# Tuning a nanobody against a DUF3006 domain-containing protein

The target is a DUF3006 domain-containing protein from Coriobacteriales: MRGIVDRIEEGYAVVEHDDLTFSDIPLRELSPEIAQGDCIHLVDGRWTIDRNRTESRKRHITEKMRQLFRES

The starting nanobody, numbered sequentially along its chain: QVQLVETGGGLVQAGGSLRLSCAASGRIDSNIYFAWFRQAPGTEREFVALILSNGYASYADSVKGRFVISRDNDKNMAYLQMNSLKSEDTAIYYCGAMELPSLPSLDSRDRNIYWGQGTQVTVSS

Co-folded model of the target and the binder:
């Protein structure tokens, strides 16, 4: 099971999953460094930051934003 | 309705430094993302740097290692620290901002893009 952190609220992260559903995951169940935009996946029942996917997604987002700014 | 005002431009000798500021004001209901573009006479507007709301920054190859983008989320400010300036850095620098409800999908139709009026940077040799 995988997800992307949509936002950090008080005590939990709102996570969007691949099936486009949302869940609230308590921050105590996440890495203390968790941030908006981090990709996470379940590994042996624990939510873990997928660092390769997170970095690849950040690169994709910034490239798309450069294009959107350029075209405006 | 977001307004952007750039400050900090001016005349500087090659090798010198300048710090540009971009102040965002008005109603900001979502995450805001800042970019700097520049335009020299007779050229198209060129990407310089951008910074995500979480602080992740991206740079054009021509400025990597010399320019640093940063932001102050409490003040809705973005900054461009420009070091080791060269004559080819001479341009009008424009602050841009993008307002999005979230980052998980850039397919959102609710994005808004704003531009400032620009600030002149002139690097003399």
């Amino acid at each position: 099971m995988r997800g992307i952190v949509d936002r950090i609220e008080e005590g939990y992260a709102v996570v969007e999953h691949d099936d486009l559903t949302f869940s609230d995951i308590p921050l105590r169940e996440l890495s203390p460094e968790i941030a908006q935009g981090d990709c996470i996946h379940l590994v042996d029942g624990r939510w873990t930051i997928d660092r390769n996917r997170t970095e690849s997604r950040k690169r994709h987002i910034t490239e798309k934003m450069r294009q959107l700014f350029r075209e405006s | 309705q977001v307004q952007l005002v750039e400050t900090g431009g001016g005349l500087v000798q090659a090798g010198g430094s300048l710090r540009l500021s971009c102040a965002a004001s008005g109603r900001i209901d979502s995450n805001i993302y800042f970019a700097w573009f520049r335009q020299a006479p007779g050229t198209e507007r060129e990407f310089v740097a951008l910074i995500l709301s979480n602080g992740y920054a991206s740079y054009a190859d021509s400025v990597k290692g010399r320019f640093v983008i940063s932001r102050d989320n409490d003040k809705n400010m973005a900054y461009l620290q420009m070091n080791s300036l060269k004559s080819e850095d001479t341009a009008i620098y424009y602050c841009g901002a993008m307002e999005l409800p979230s980052l998980p999908s850039l397919d959102s139709r609710d994005r808004n893009i704003y531009w400032g009026q620009g600030t002149q940077v002139t690097v003399s040799s």

All structures and binding effects here are computed rather than measured, and may be mistaken.

## 1. P104F+L106M+I113V

If P104F+L106M+I113V is introduced, binding is predicted to weaken, so the starting design remains the reference, the best design so far. In the binder's CDR3 loop, Pro104 rests against target Ile4 and Asp6, Leu106 against Ile61, Lys64 and Met65, and Ile113 against Leu68, Phe69 and Ser72. The replacements stay hydrophobic, which suggests that shape matters too, but the variant cannot be placed reliably, so its contacts are unknown.

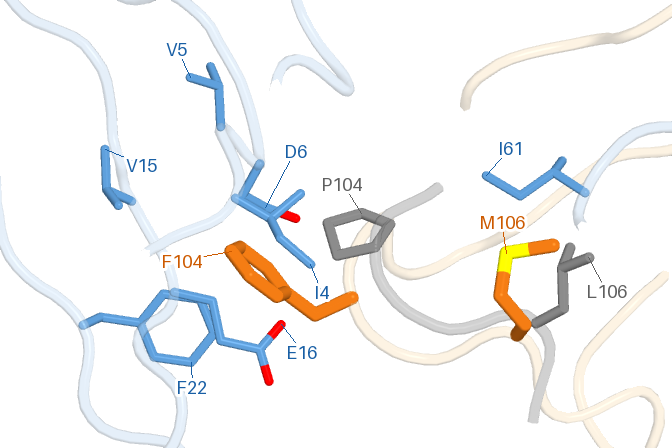
P104F and L106M overlaid on the reference pose near target Ile4, Asp6 and Ile61, with old side chains gray, new ones orange and target residues blue. The close-ups each come from a single predicted structure, whose polar contacts are dashed; a bond that most other predictions lack is treated as absent in the text.

## 2. Y56M+S105T

Swap in Y56M+S105T and the nanobody ends up a weaker predicted binder. Binder Tyr56 hydrogen-bonds to target Glu55 and lies against Lys58 and Thr62, while binder Ser105 only grazes target Arg57. Methionine lacks tyrosine's ring and hydroxyl, a plausible cost, although the new pose is uncertain.

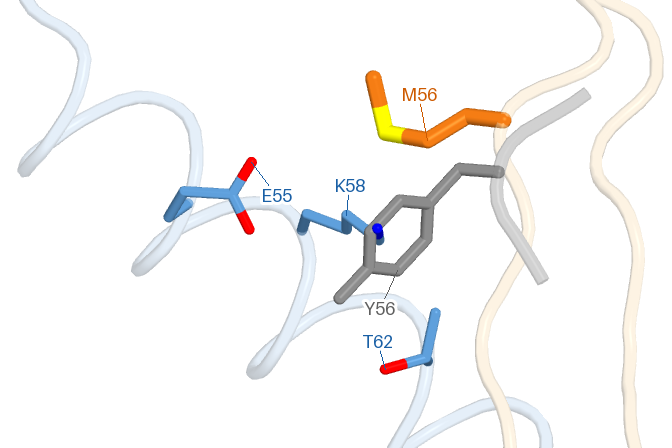
Y56M beside target Glu55, Lys58 and Thr62.

## 3. Y33R+L52I+S58V

The Y33R+L52I+S58V change seems to hurt predicted binding. Binder Tyr33, Leu52 and Ser58 together cover a helical patch made of target Ile61, Thr62 and Met65. Arginine would bring charge near the nonpolar methionine, and isoleucine and valine add bulk close to the backbone. Without a dependable pose, both explanations remain guesses.

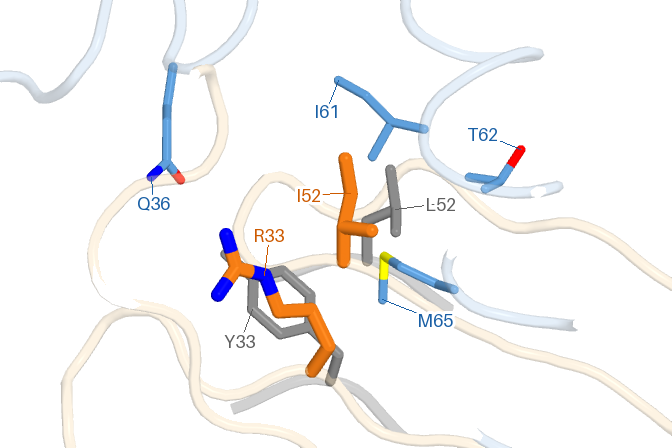
L52I and Y33R with target Gln36, Ile61, Thr62 and Met65.

## 4. Y56Q+S58Q+M98L

The Y56Q+S58Q+M98L variant is predicted to engage the target less strongly than the reference does. Binder Met98 fits among target Met65, Leu68 and Phe69, where branched leucine may adapt less well than flexible methionine. The glutamines also remove a ring and lengthen a side chain near target Thr62. The new contacts are unresolved.

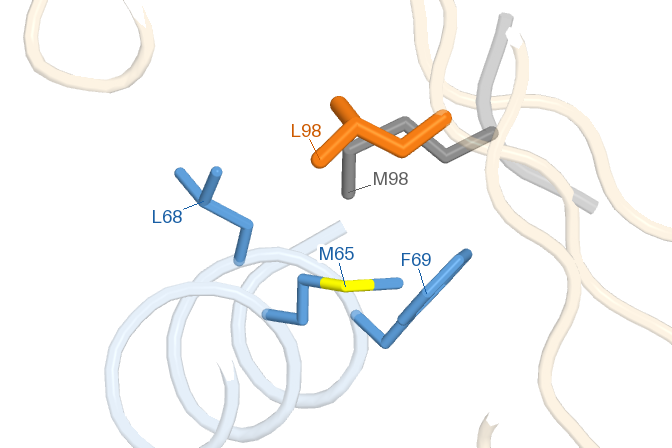
M98L among target Met65, Leu68 and Phe69.

## 5. Y56W+M98Y+L106I

If the binder undergoes Y56W+M98Y+L106I, its complex is expected to form less readily. Tryptophan lacks the hydroxyl that binder Tyr56 offers target Glu55, and the other mutations reshape two side chains touching target Met65. Larger rings may not fit here, though no trustworthy structure confirms it.

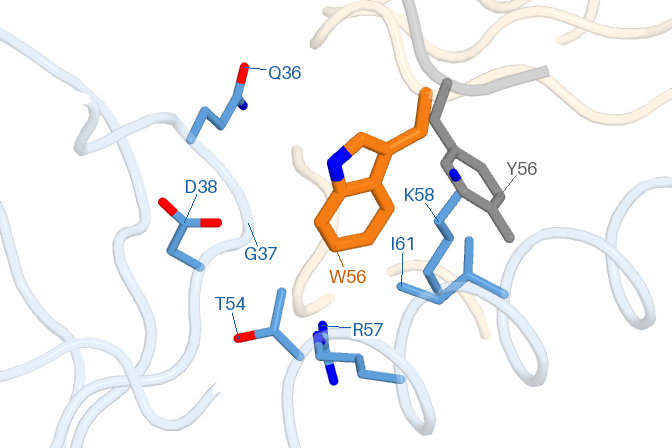
Y56W near target Gln36, Asp38, Arg57 and Lys58.

## 6. L50G+G96Q+R111L

L50G+G96Q+R111L versus the reference: a large predicted advantage to the reference. Binder Leu50 contacts target Thr62, Met65 and Arg66, and glycine would leave that space empty. Binder Gly96 just reaches target Phe69, so glutamine could crowd the ring, while R111L alters a contact with target Leu68. The variant's placement is uncertain.

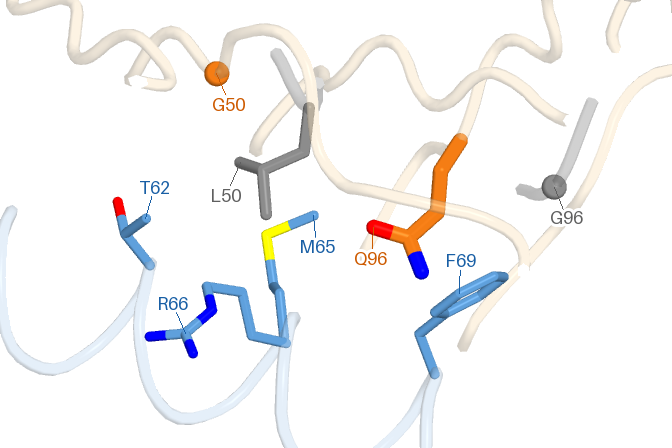
L50G and G96Q with target Thr62, Met65, Arg66 and Phe69.

## 7. Y33D+S58V+I113L

If Y33D+S58V+I113L is introduced, predicted binding weakens sharply. Aspartate replaces the ring against target Met65 with a charge that would be costly to bury. The other mutations alter contacts with target Thr62 and with Leu68, Phe69 and Ser72. No reliable pose emerges, and the three effects cannot be separated.

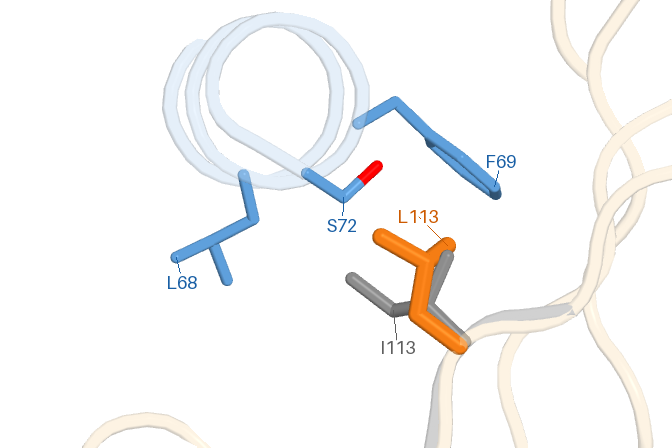
I113L overlaid on the reference pose beside target Leu68, Phe69 and Ser72.

## 8. A35I+L52Y+R111G

Swap in A35I+L52Y+R111G and the nanobody ends up a far weaker predicted binder. Binder Ala35 already touches target Phe69 with just a methyl group, so isoleucine may be too large. Glycine removes the side chain beside target Leu68, and tyrosine adds a ring near Ile61. The model is too uncertain to show which matters.

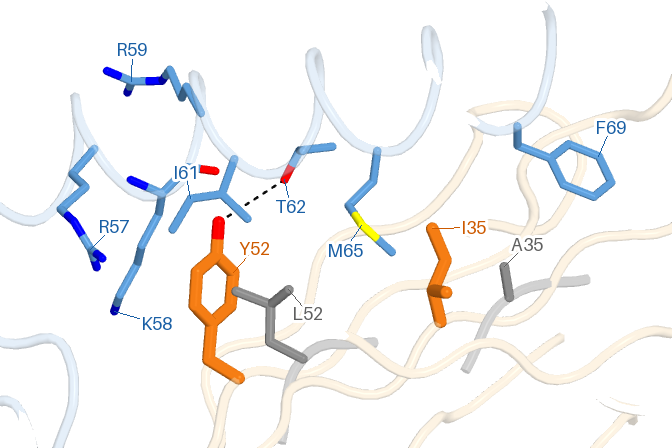
L52Y and A35I with target Lys58, Ile61, Met65 and Phe69.

## 9. L50E+L106N

The L50E+L106N change seems to hurt computed binding. Both binder leucines lean on target Met65 in the reference. Charged glutamate and polar asparagine favor water, so they probably cover this nonpolar surface poorly, although their positions cannot be established.

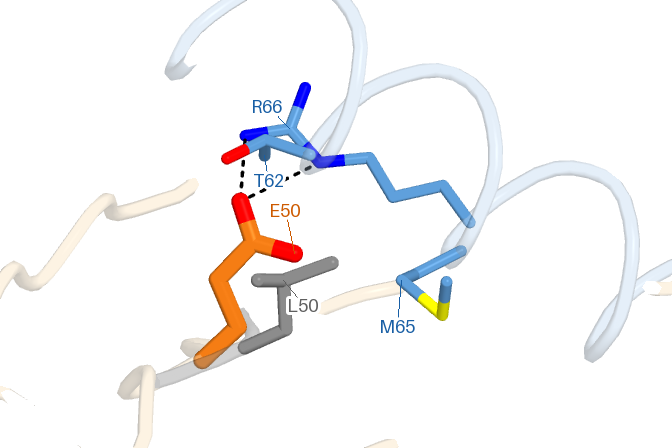
L50E beside target Thr62, Met65 and Arg66.

## 10. Y33L+N54R

The Y33L+N54R variant is predicted to engage the target less strongly than the reference. Binder Asn54 hydrogen-bonds to the backbone of target Gln36. Arginine may be too long to keep that bond and could be repelled by target Lys58, while leucine removes a ring next to Met65. There is no firm pose to check these ideas against.

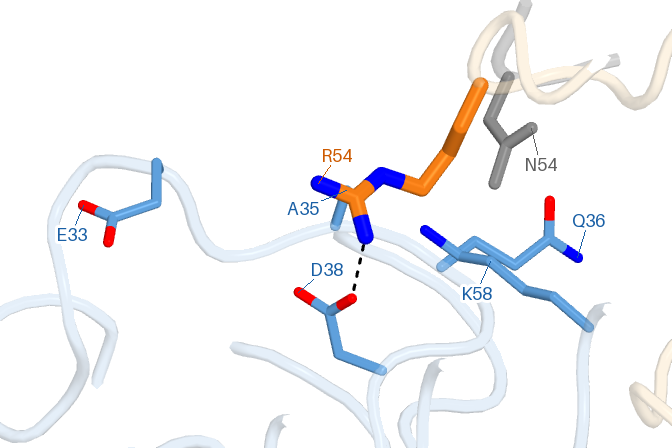
N54R near target Ala35, Gln36, Asp38 and Lys58.

## 11. A35G+G96L+S105I

If the binder undergoes A35G+G96L+S105I, its complex is expected to form much less readily. Binder Ala35 and Gly96 both border target Phe69, and shrinking one while enlarging the other may distort the ring's seat. S105I adds a nonpolar group near target Arg57. The resulting arrangement is unclear.

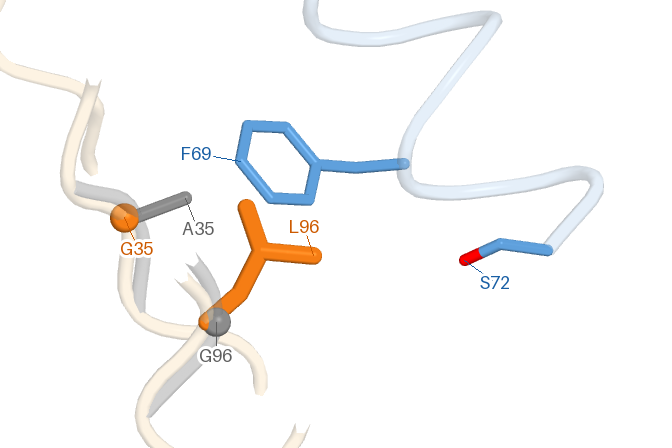
G96L and A35G overlaid on the reference pose near target Phe69 and Ser72.

## 12. Y33Q+S58H+G96V

Y33Q+S58H+G96V versus the reference: the prediction strongly favors the reference, still the starting design. Binder position 96 again gains bulk beside target Phe69, which fits the idea of crowding. However, the side chains facing target Met65 and Thr62 also change, and the variant cannot be positioned with confidence.

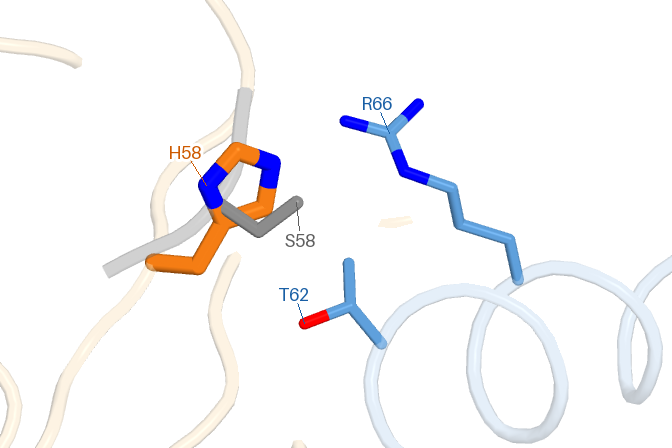
S58H beside target Thr62 and Arg66.

## 13. Y33H+P104S

If Y33H+P104S is introduced, predicted binding improves, and this variant becomes the reference. Binder His33 keeps the contact with target Met65 and adds a hydrogen bond to Gln36. Binder Ser104 only brushes target Asp6, giving up proline's packing and its backbone bond to Arg57.

Nearby, the backbone of binder Leu103 gains a hydrogen bond to target Asp6, and binder Asp107 forms a salt bridge with target Lys64. Removing the rigid proline may let CDR3 settle differently. The gains apparently outweigh the losses, which include binder Leu50's contact with target Arg66 and binder Ser53's bond to target Gln36.

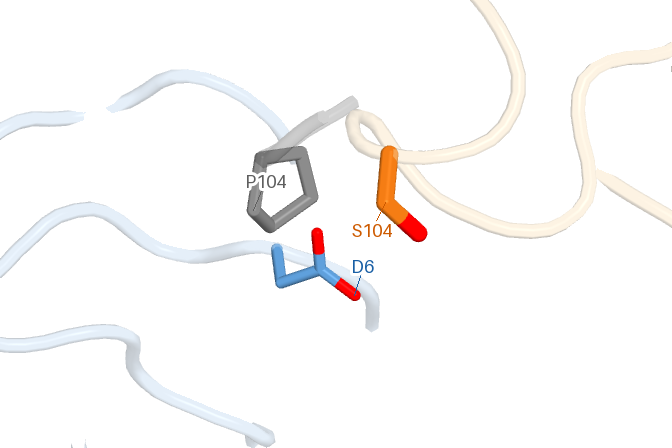
P104S beside target Asp6, with the previous binder overlaid on the new pose.

## 14. N31P+H33Y+N54D

Swap in N31P+H33Y+N54D and the nanobody ends up a stronger predicted binder, and the new reference. Binder Asp54 keeps asparagine's contact with target Ala35 and adds a salt bridge to Lys58, which may offset the like charge of nearby target Asp38. Restored binder Tyr33 meets target Gln36 and Met65 as histidine does, so those contacts do not require histidine. Binder Pro31 touches target Gln36 less than asparagine does.

Elsewhere, binder Tyr56 regains its hydrogen bond to target Glu55, and binder Ser104 gains one to target Asp6. No single mutation can take the credit.

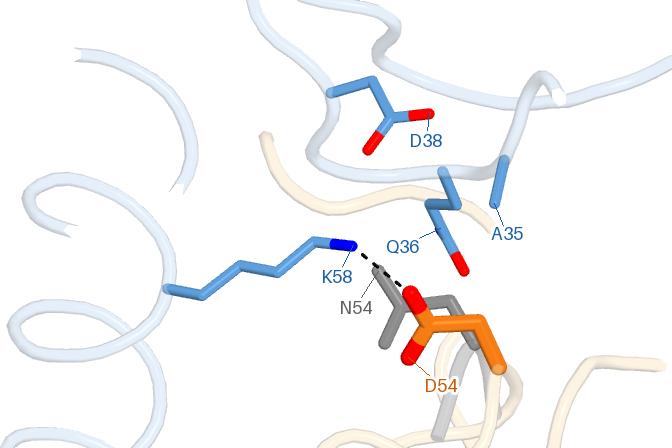
N54D with target Ala35, Gln36, Asp38 and Lys58.

## 15. I32L+L52F+S58G

The I32L+L52F+S58G change seems to help predicted binding greatly, and all three mutations join the reference. Binder Leu52 touches target Lys58, Thr62 and Met65, whereas Phe52 lies against Lys58 and Ile61, whose hydrocarbon portions plausibly suit a flat ring. Binder Gly58 gives up serine's contact with target Thr62, and binder position 32 has no lasting contact before or after.

Binder Tyr33 and the Leu100 backbone gain contacts with target Gln36, as does binder Leu103 with target Ile4. Meanwhile, binder Leu50 and Tyr56 leave target Thr62, and binder Phe37 leaves target Arg70. The benefit may lie in this redistribution, though the contacts do not explain its size.

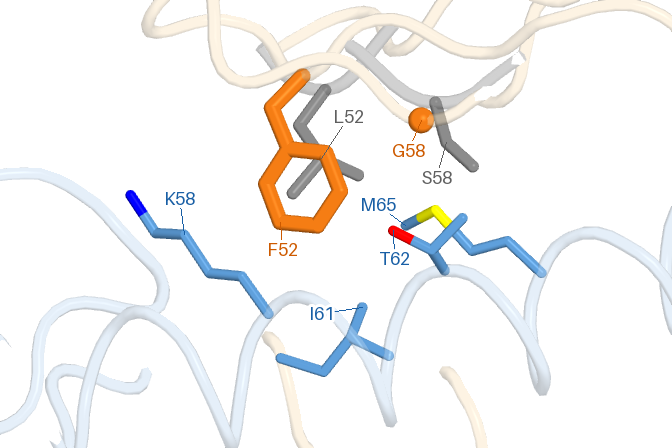
L52F and S58G with target Lys58, Ile61, Thr62 and Met65.

## 16. A35F+L50N+I113L

The A35F+L50N+I113L variant is predicted to engage the target far less strongly than the reference. All three original residues touch target Phe69, and in the shifted pose none of their replacements does. Binder Phe35 meets target Met65, binder Asn50 hydrogen-bonds to target Thr62, and binder Leu113 has no stable partner. Binder Tyr33 also loses target Gln36. The new ring may fill the space that target Phe69 needs.

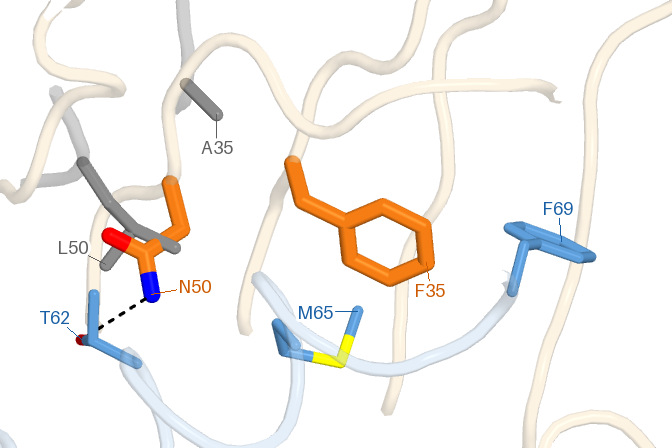
L50N and A35F with target Thr62, Met65 and Phe69.

## 17. A35W+F52N+Y56M

If the binder undergoes A35W+F52N+Y56M, its complex is expected to form far less readily. Tryptophan probably crowds target Phe69, while the other mutations remove both rings against target Lys58 and the hydroxyl bonded to Glu55. This reading rests on the reference, since the variant's pose is unreliable.

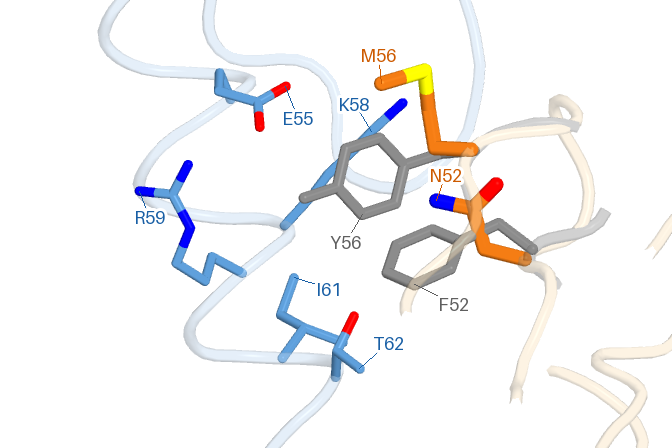
Y56M and F52N overlaid on the reference pose near target Glu55, Lys58 and Ile61.

## 18. P31I+Y33R+S104L

P31I+Y33R+S104L versus the reference: a large predicted advantage to the reference. Leucine cannot make binder Ser104's side-chain hydrogen bond to target Asp6, and arginine may replace binder Tyr33 poorly between target Gln36 and Met65. Binder Pro31 makes little contact but could shape its loop. The new contacts remain undetermined.

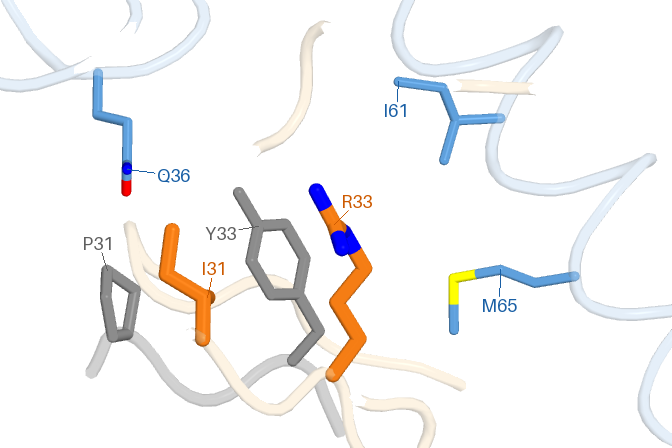
Y33R and P31I with target Gln36, Ile61 and Met65.

## What this target wants from a binder

The best design is variant 15, predicted to bind far better than the start. It carries N31P+I32L+L52F+N54D+S58G+P104S: QVQLVETGGGLVQAGGSLRLSCAASGRIDSPLYFAWFRQAPGTEREFVALIFSDGYAGYADSVKGRFVISRDNDKNMAYLQMNSLKSEDTAIYYCGAMELPSLSSLDSRDRNIYWGQGTQVTVSS

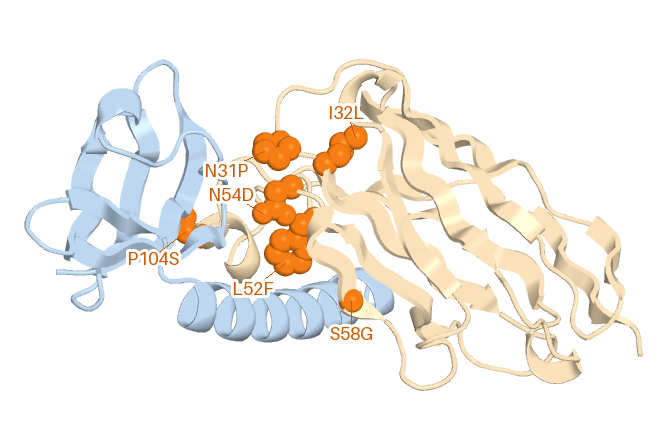
The final complex, with the target pale blue, the binder pale orange and side chains that differ from the start as orange spheres.

The predictions favor a hydrophobic cradle for target Met65, Leu68 and Phe69, built from binder Phe37, Leu50, Met98, Leu106, Ile113 and Trp115. Small binder Ala35 and Gly96 appear to leave room for the target's phenylalanine, and every variant altering either fares far worse.

Farther along the helical surface, they favor aromatic rings at binder positions 52 and 56 and an acid at 54, all meeting target Lys58, with binder Tyr56 also bonding to target Glu55. Binder position 33 suits a ring that can both cover target Met65 and hydrogen-bond to Gln36. In CDR3, small polar Ser104 and the Leu103 backbone pair with target Asp6, and binder Asp107 pairs with target Lys64.

The predictions discourage crowding target Phe69, putting charge against Met65, and replacing the cradle's leucines with polar residues or glycine. Because every variant combines mutations, these preferences are inferred from patterns, and none is established for one position alone.